Minibinder variants against a bacterial DM2 domain-containing protein

The target was a bacterial DM2 domain-containing protein, or possibly a single domain of it. Its site was a mostly helical surface, with exposed hydrophobic side chains bordered by lysines and arginines.

Target sequence: MAAKNNALNKPVTLSSELENVVGKGPMTRAQVTSKVWEHIKANDLQDANDRRMINPDAKLGAVIGKDQISMFKMTAAVSKHLT

Starting 70-residue minibinder: SMSLSDKIELLASAYRTYLQMDEGMPLEEAVERADKVAKKVAKRVKESGKDDFDEIADLFEEEFDKEENQ

Predicted structure:
């Protein structure tokens, strides 16, 4: 992957809710994305019939809401917890 | 604040991570697939003129579905 100047490589500050999922910040948006996926896989949060869809646990639900959500909409929701 | 390209890149990064972790796709192939979808989304956003993150995510989901059903 070619290096370039983008938002994924700038450290951001995380909400306490997001830190419960991914660990203490600051960290880059790329790191947040990777750690959210690690949480999802570790807790088997993907829907069995549609792997794009996420069924949140309590920790992740505090960030993205309690209802099933696609990984793309989840990404938008997670970004609201970054500053 | 996040630009249009930043939002698209973050969504592309999420898609690439999904391809690698869930489907076991090699990095170069995952990058190419994510870039293909990102370019289609960028074109659609340019046509609509809207850069709201939720709307861009909806477009990503639509283009993801088209790619998966090829």
């Amino acid at each position: 992957m070619a290096a370039k100047n983008n938002a994924l490589n700038k450290p951001v500050t995380l909400s306490s809710e997001l830190e419960n999922v991914v660990g203490k910040g600051p960290m880059t948006r790329a790191q947040v994305t990777s750690k959210v996926w690690e949480h999802i896989k570790a807790n088997d949060l993907q829907d069995a019939n549609d792997r794009r869809m996420i069924n949140p646990d309590a920790k992740l639900g505090a960030v993205i809401g309690k209802d099933q959500i696609s990984m793309f909409k989840m990404t938008a929701a997670v970004s609201k917890h970054l500053t | 604040s996040m630009s249009l390209s930043d939002k698209i890149e973050l969504l592309a990064s999420a898609y690439r991570t999904y391809l690698q972790m869930d489907e076991g796709m090699p990095l170069e192939e995952a990058v190419e697939r994510a870039d293909k979808v990102a370019k289609k989304v960028a074109k659609r956003v340019k046509e609509s003129g809207k850069d709201d993150f939720d709307e861009i995510a909806d477009l990503f989901e639509e283009e993801f579905d088209k790619e998966e059903n090829q």

Helix 1 of the binder lay against target L8, R29, W37, M71, F72 and T75, while helix 3 covered target F72 and set acidic residues beside R52 and K73. All structures and changes in binding were computed, not measured. Each variant was made from the best design so far, called the parent, and compared with it.

M2D against the target: no predicted effect. The binder's loop methionine had rested on target R29, and aspartate formed a salt bridge with the same arginine. Meanwhile binder D54 lost its salt bridge to target K73, and the exchange brought no net benefit.

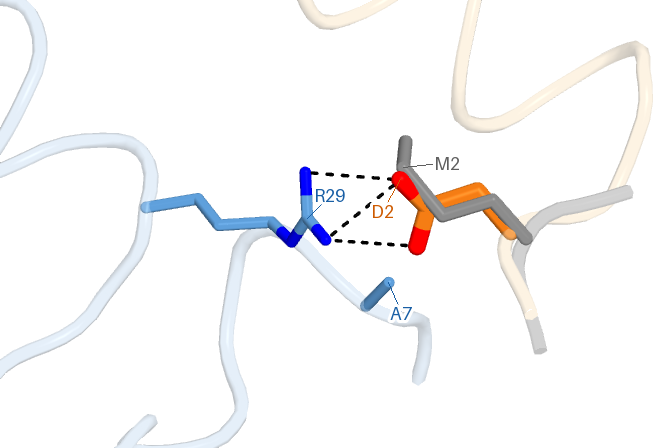
M2D near target A7 and R29, with the old side chain in gray, the new one in orange and target residues in blue. Each close-up shows one of several predicted models, with close polar atoms joined by dashes; the discussion ignores those that don't recur across predictions.

Predicted binding with R16M held. Neither arginine nor methionine at this helix 1 position kept a contact with the target, which probably explains why removing the charge mattered so little.

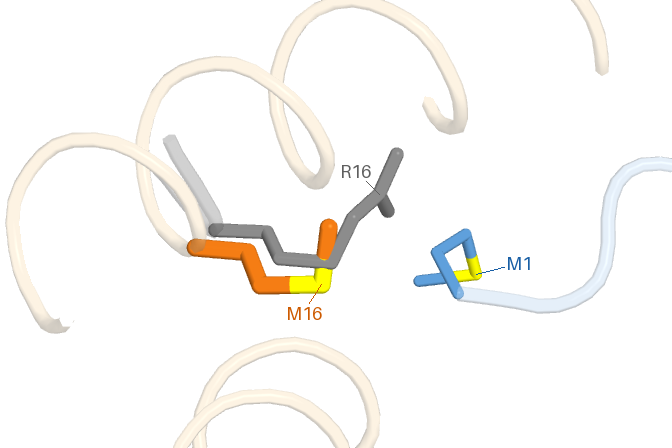
R16M, shown with target M1.

Introduced into the parent, R16V produced no net change in predicted binding. The short, branched valine also stayed off the target, again suggesting that position 16 lay outside the interface.

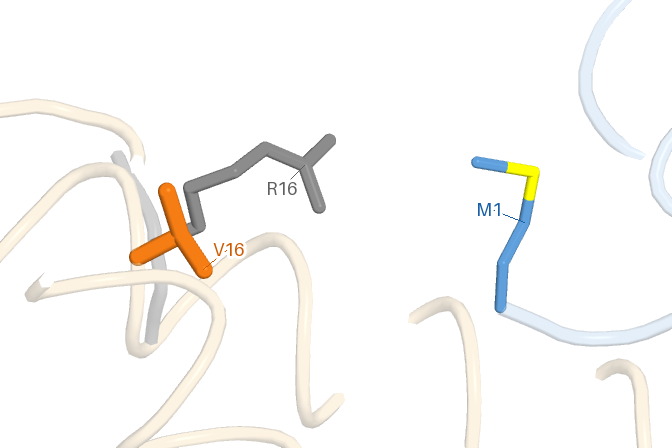
R16V, shown with target M1.

M21E/K39R had no predicted effect. In helix 1, M21 had packed against target W37 and E38, whereas glutamate only grazed target K41. Binder position 39, in helix 2, made no lasting contact in either form. The methionine's packing appeared dispensable.

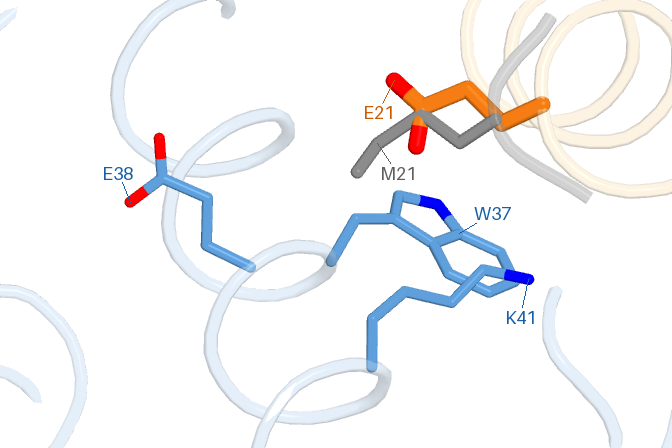
M21E beside target W37, E38 and K41.

Predicted binding with L11A/A57I worsened. Alanine gave up the contacts that L11 had made from helix 1 to target F72 and T75. In helix 3, isoleucine kept A57's contacts with target F72 and K73 and added T75, while binder D54 lost its salt bridge and backbone hydrogen bond to K73. Lost leucine packing was a plausible cause, but crowding by isoleucine could not be excluded.

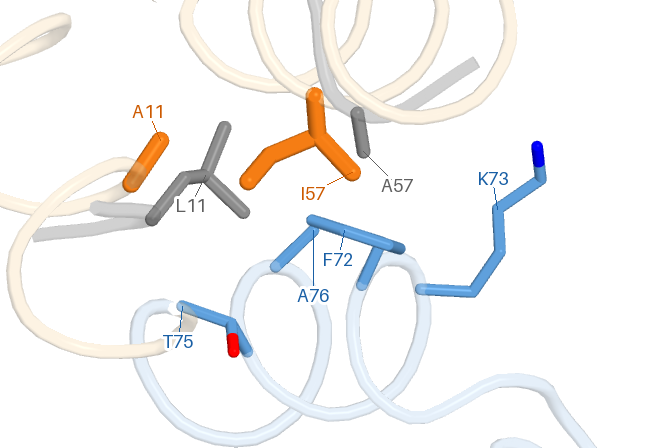
L11A and A57I with target F72, K73, T75 and A76.

In the parent, M21Y/F64A produced no net change in modelled binding. Tyrosine left target W37 and E38 and only brushed K41. In helix 3, F64 had touched target R52, M71 and F72, of which alanine retained just F72. Binder D54 traded its polar bonds to target K73 for simple packing. The contacts did not explain why these losses were tolerated.

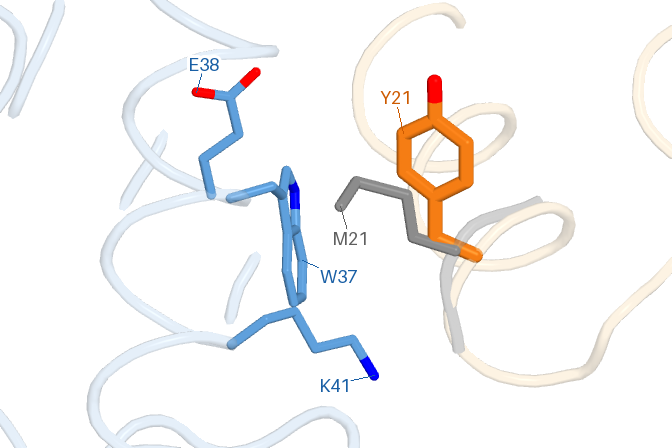
M21Y beside target W37, E38 and K41.

L11R against the target: strongly unfavorable in the prediction. Arginine lay against target T75 and A76 but gave up the leucine's contact with F72. Binder Y18 also lost target R51 and binder D54 lost its bonds to K73, although binder T17 gained target T33. A charged group probably suited this hydrophobic spot poorly, and both substitutions at position 11 pointed to a need for nonpolar packing on F72.

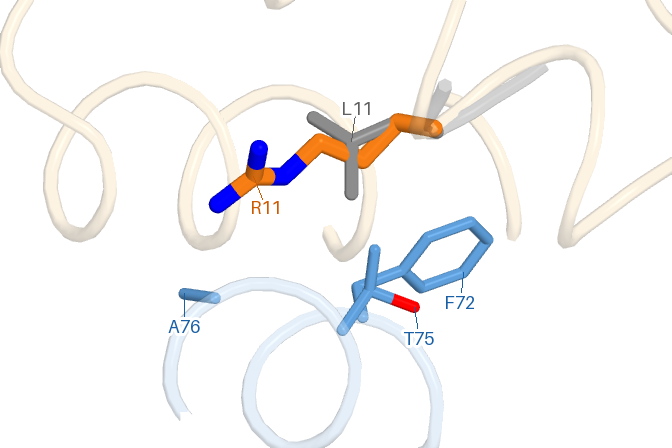
L11R with target F72, T75 and A76.

Computed binding with A14F/G49I worsened sharply. A14, in helix 1, had only skimmed the surface. Phenylalanine pressed against target T33, V36, W37, M74, T75 and V78, with a backbone hydrogen bond to W37, and binder D54 lost its bonds to target K73. Binder loop position 49 stayed off the target. The ring may have been too bulky despite its added contacts, or the loop may have needed glycine's flexibility.

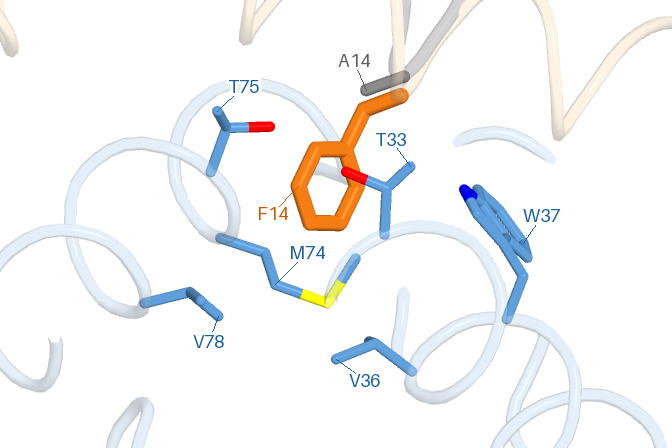
A14F among target T33, V36, W37, M74, T75 and V78.

Introduced into the parent, D58G left predicted binding about the same. The helix 3 aspartate had packed and formed a salt bridge with target K73, which glycine hardly reached. Binder D54 lost its bonds to that lysine too, so charge pairing with K73 seemed to contribute little.

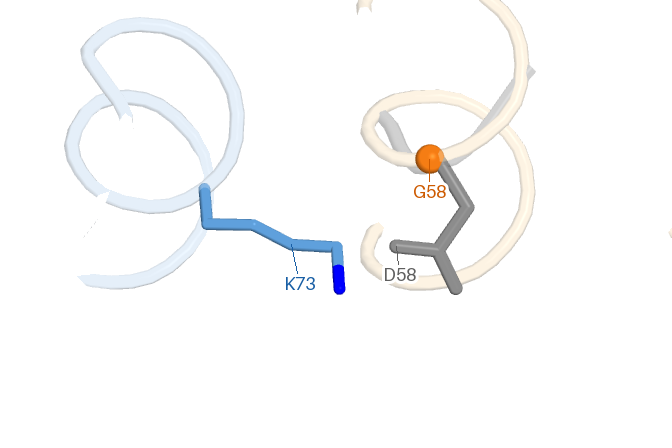
D58G beside target K73.

D6E/E61M had no predicted effect. In helix 1, the longer glutamate reached target L8, where D6 had only grazed A7. In helix 3, methionine stayed against target R52, S70 and F72 but lacked E61's salt bridge to R52 and hydrogen bond to S70. The backbone hydrogen bond between binder D54 and target K73 also went. New packing may have offset the polar losses, and the starting design remained the parent.

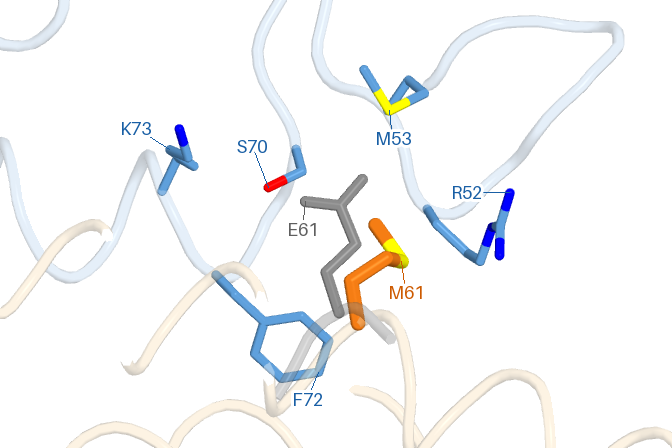
E61M with target R52, M53, S70, F72 and K73.

Predicted binding with L10Y improved. Tyrosine kept the helix 1 leucine's contacts with target L8, R29 and T75 and extended to S79 and L82, while binder T17 gained target T33. The longer aromatic side chain probably covered surface that leucine could not reach. This variant became the parent.

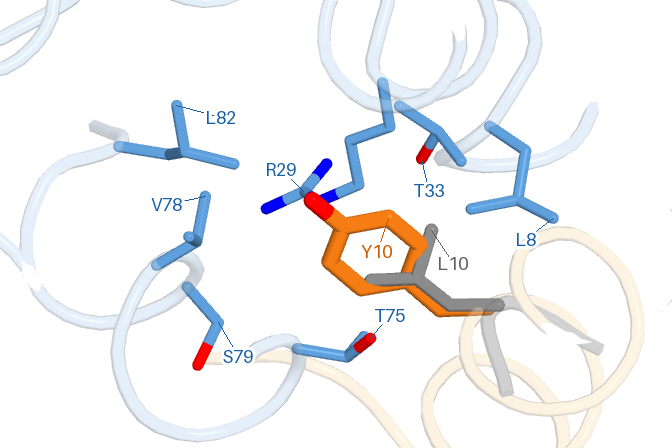
L10Y among target L8, R29, T33, T75, V78, S79 and L82.

Added to the new parent, D22N produced no net change in computed binding. The helix 1 aspartate had formed salt bridges with target K41 and R51 and a hydrogen bond with Q46. Asparagine hydrogen-bonded to each of them and added a backbone hydrogen bond with R51. A neutral polar group apparently served as well as a charge, and D22 was retained.

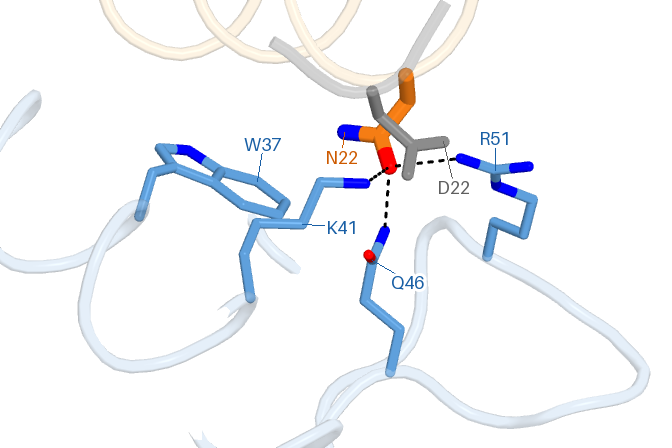
D22N with target W37, K41, Q46 and R51.

M21Y/E61P was predicted to be strongly unfavorable. Tyrosine replaced M21's packing on target W37 with glancing contacts to S34, W37 and K41. Proline lost E61's hydrogen bond to target S70 and its contact with F72. Binder F64 also came away from target M71 and F72, while binder Y18 gained target R52. Since M21Y had been tolerated in an earlier pair, the likelier cause was proline, which lacks a backbone amide hydrogen and may have distorted helix 3.

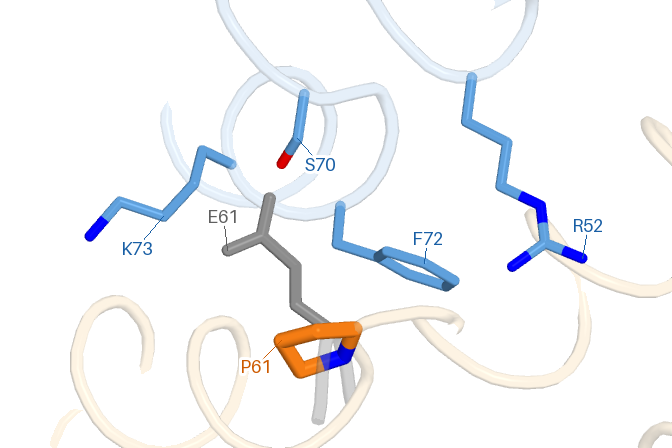
E61P with target R52, S70, F72 and K73.

Modelled binding with A14L held. In this parent, alanine touched target T75. Leucine instead met target T33, W37, M71 and F72, and binder D54 lost its backbone hydrogen bond to target K73. There seemed to be room for a medium-sized side chain, but the wider contact brought no gain and the mutation was not kept.

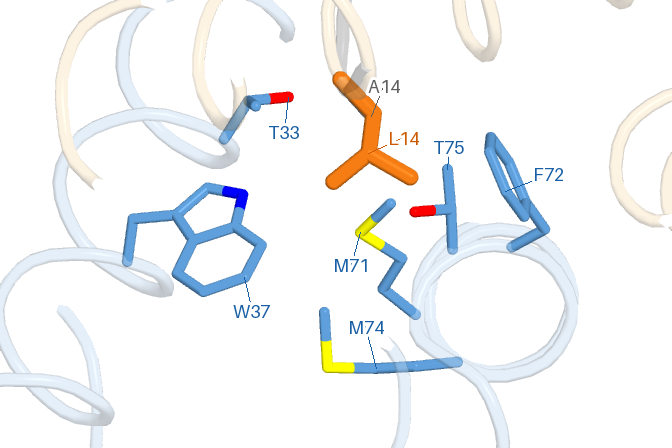
A14L among target T33, W37, M71, F72, M74 and T75.

Introduced into the parent, E61D produced a gain in predicted binding. In the L10Y background, glutamate had hydrogen-bonded to target S70 and touched F72, but no longer paired with R52. Aspartate kept those contacts and made both a salt bridge and a backbone hydrogen bond with R52, although binder D54 lost its backbone bond to target K73. Given that methionine had been tolerated here alongside D6E, the gain may have reflected the shorter side chain's fit more than charge alone. E61D was carried forward.

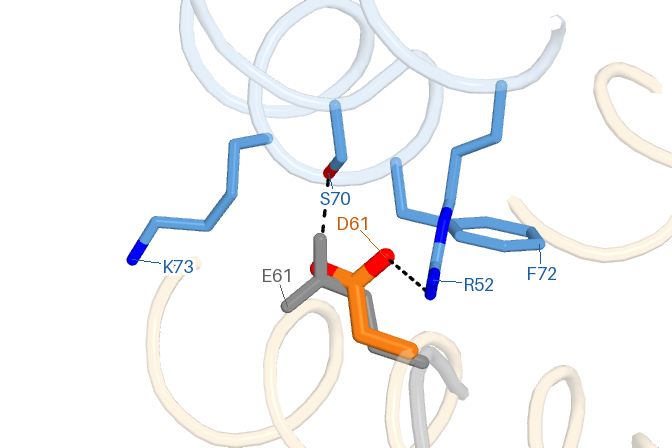
E61D with target R52, S70, F72 and K73.

A14T/F64Y was predicted to be favorable. Threonine turned alanine's simple contact with target T75 into a hydrogen bond and packed against M71. Tyrosine kept F64's contacts with target R52, M71 and F72, and binder F53 gained target T75. The new hydrogen bond was a plausible source of the gain, but neither mutation was tried alone. Both passed into the parent.

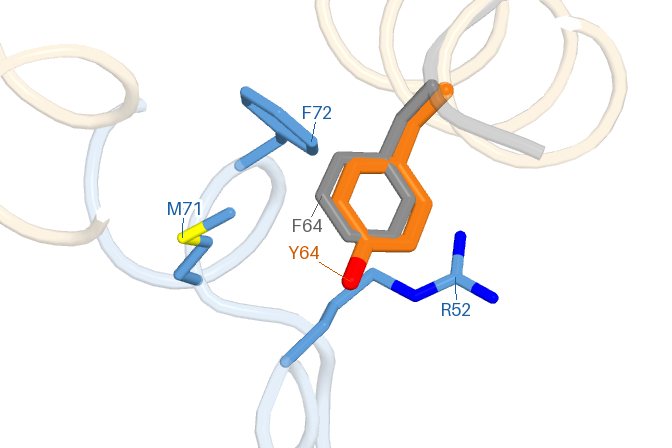
F64Y beside target R52, M71 and F72.

Predicted binding with F53L held. The helix 3 phenylalanine had covered target T75, A76 and S79, whereas leucine reached only A76. Binder Y10 gained a hydrogen bond to the backbone of target T75, and binder T14 gained one to target W37 along with a contact to F72. Binder Y10 and T17 lost target L82 and T33, respectively. These shifts may have cancelled out, and F53 was retained.

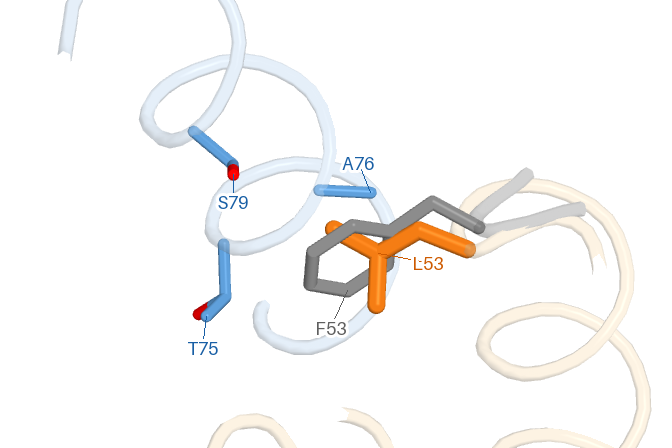
F53L beside target T75, A76 and S79.

The best design overall carried L10Y/A14T/E61D/F64Y. It was predicted to bind far better than the starting design, and its interface was modelled with confidence.

Final sequence: SMSLSDKIEYLASTYRTYLQMDEGMPLEEAVERADKVAKKVAKRVKESGKDDFDEIADLFDEEYDKEENQ

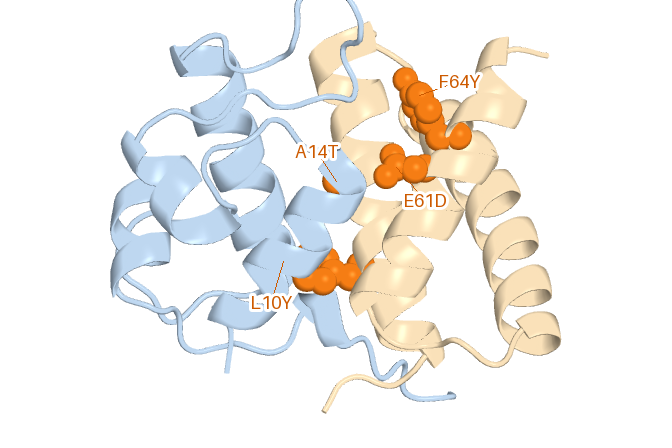
The final complex, with the target in pale blue, the binder in pale orange and the side chains that differ from the start as orange spheres.

The predictions favored a hydrophobic center built around target W37, M71, F72 and T75, which binder L11, Y15, Y18, F60 and Y64 helped to cover. On the binder, they favored leucine at 11 against target F72, tyrosine at 10 reaching toward target S79 and L82, and a short acidic side chain at 61 beside target R52 and S70. A small hydroxyl-bearing residue at 14 and tyrosine at 64 were favored as a pair. Binder positions 2, 16, 21, 22, 53 and 58 were more forgiving, and salt bridges to target K41, R51 and K73 appeared replaceable or dispensable. The changes to avoid were arginine at 11 and, on the less certain evidence of paired mutations, proline at 61, alanine at 11 with isoleucine at 57, and phenylalanine at 14 with isoleucine replacing the loop glycine at 49.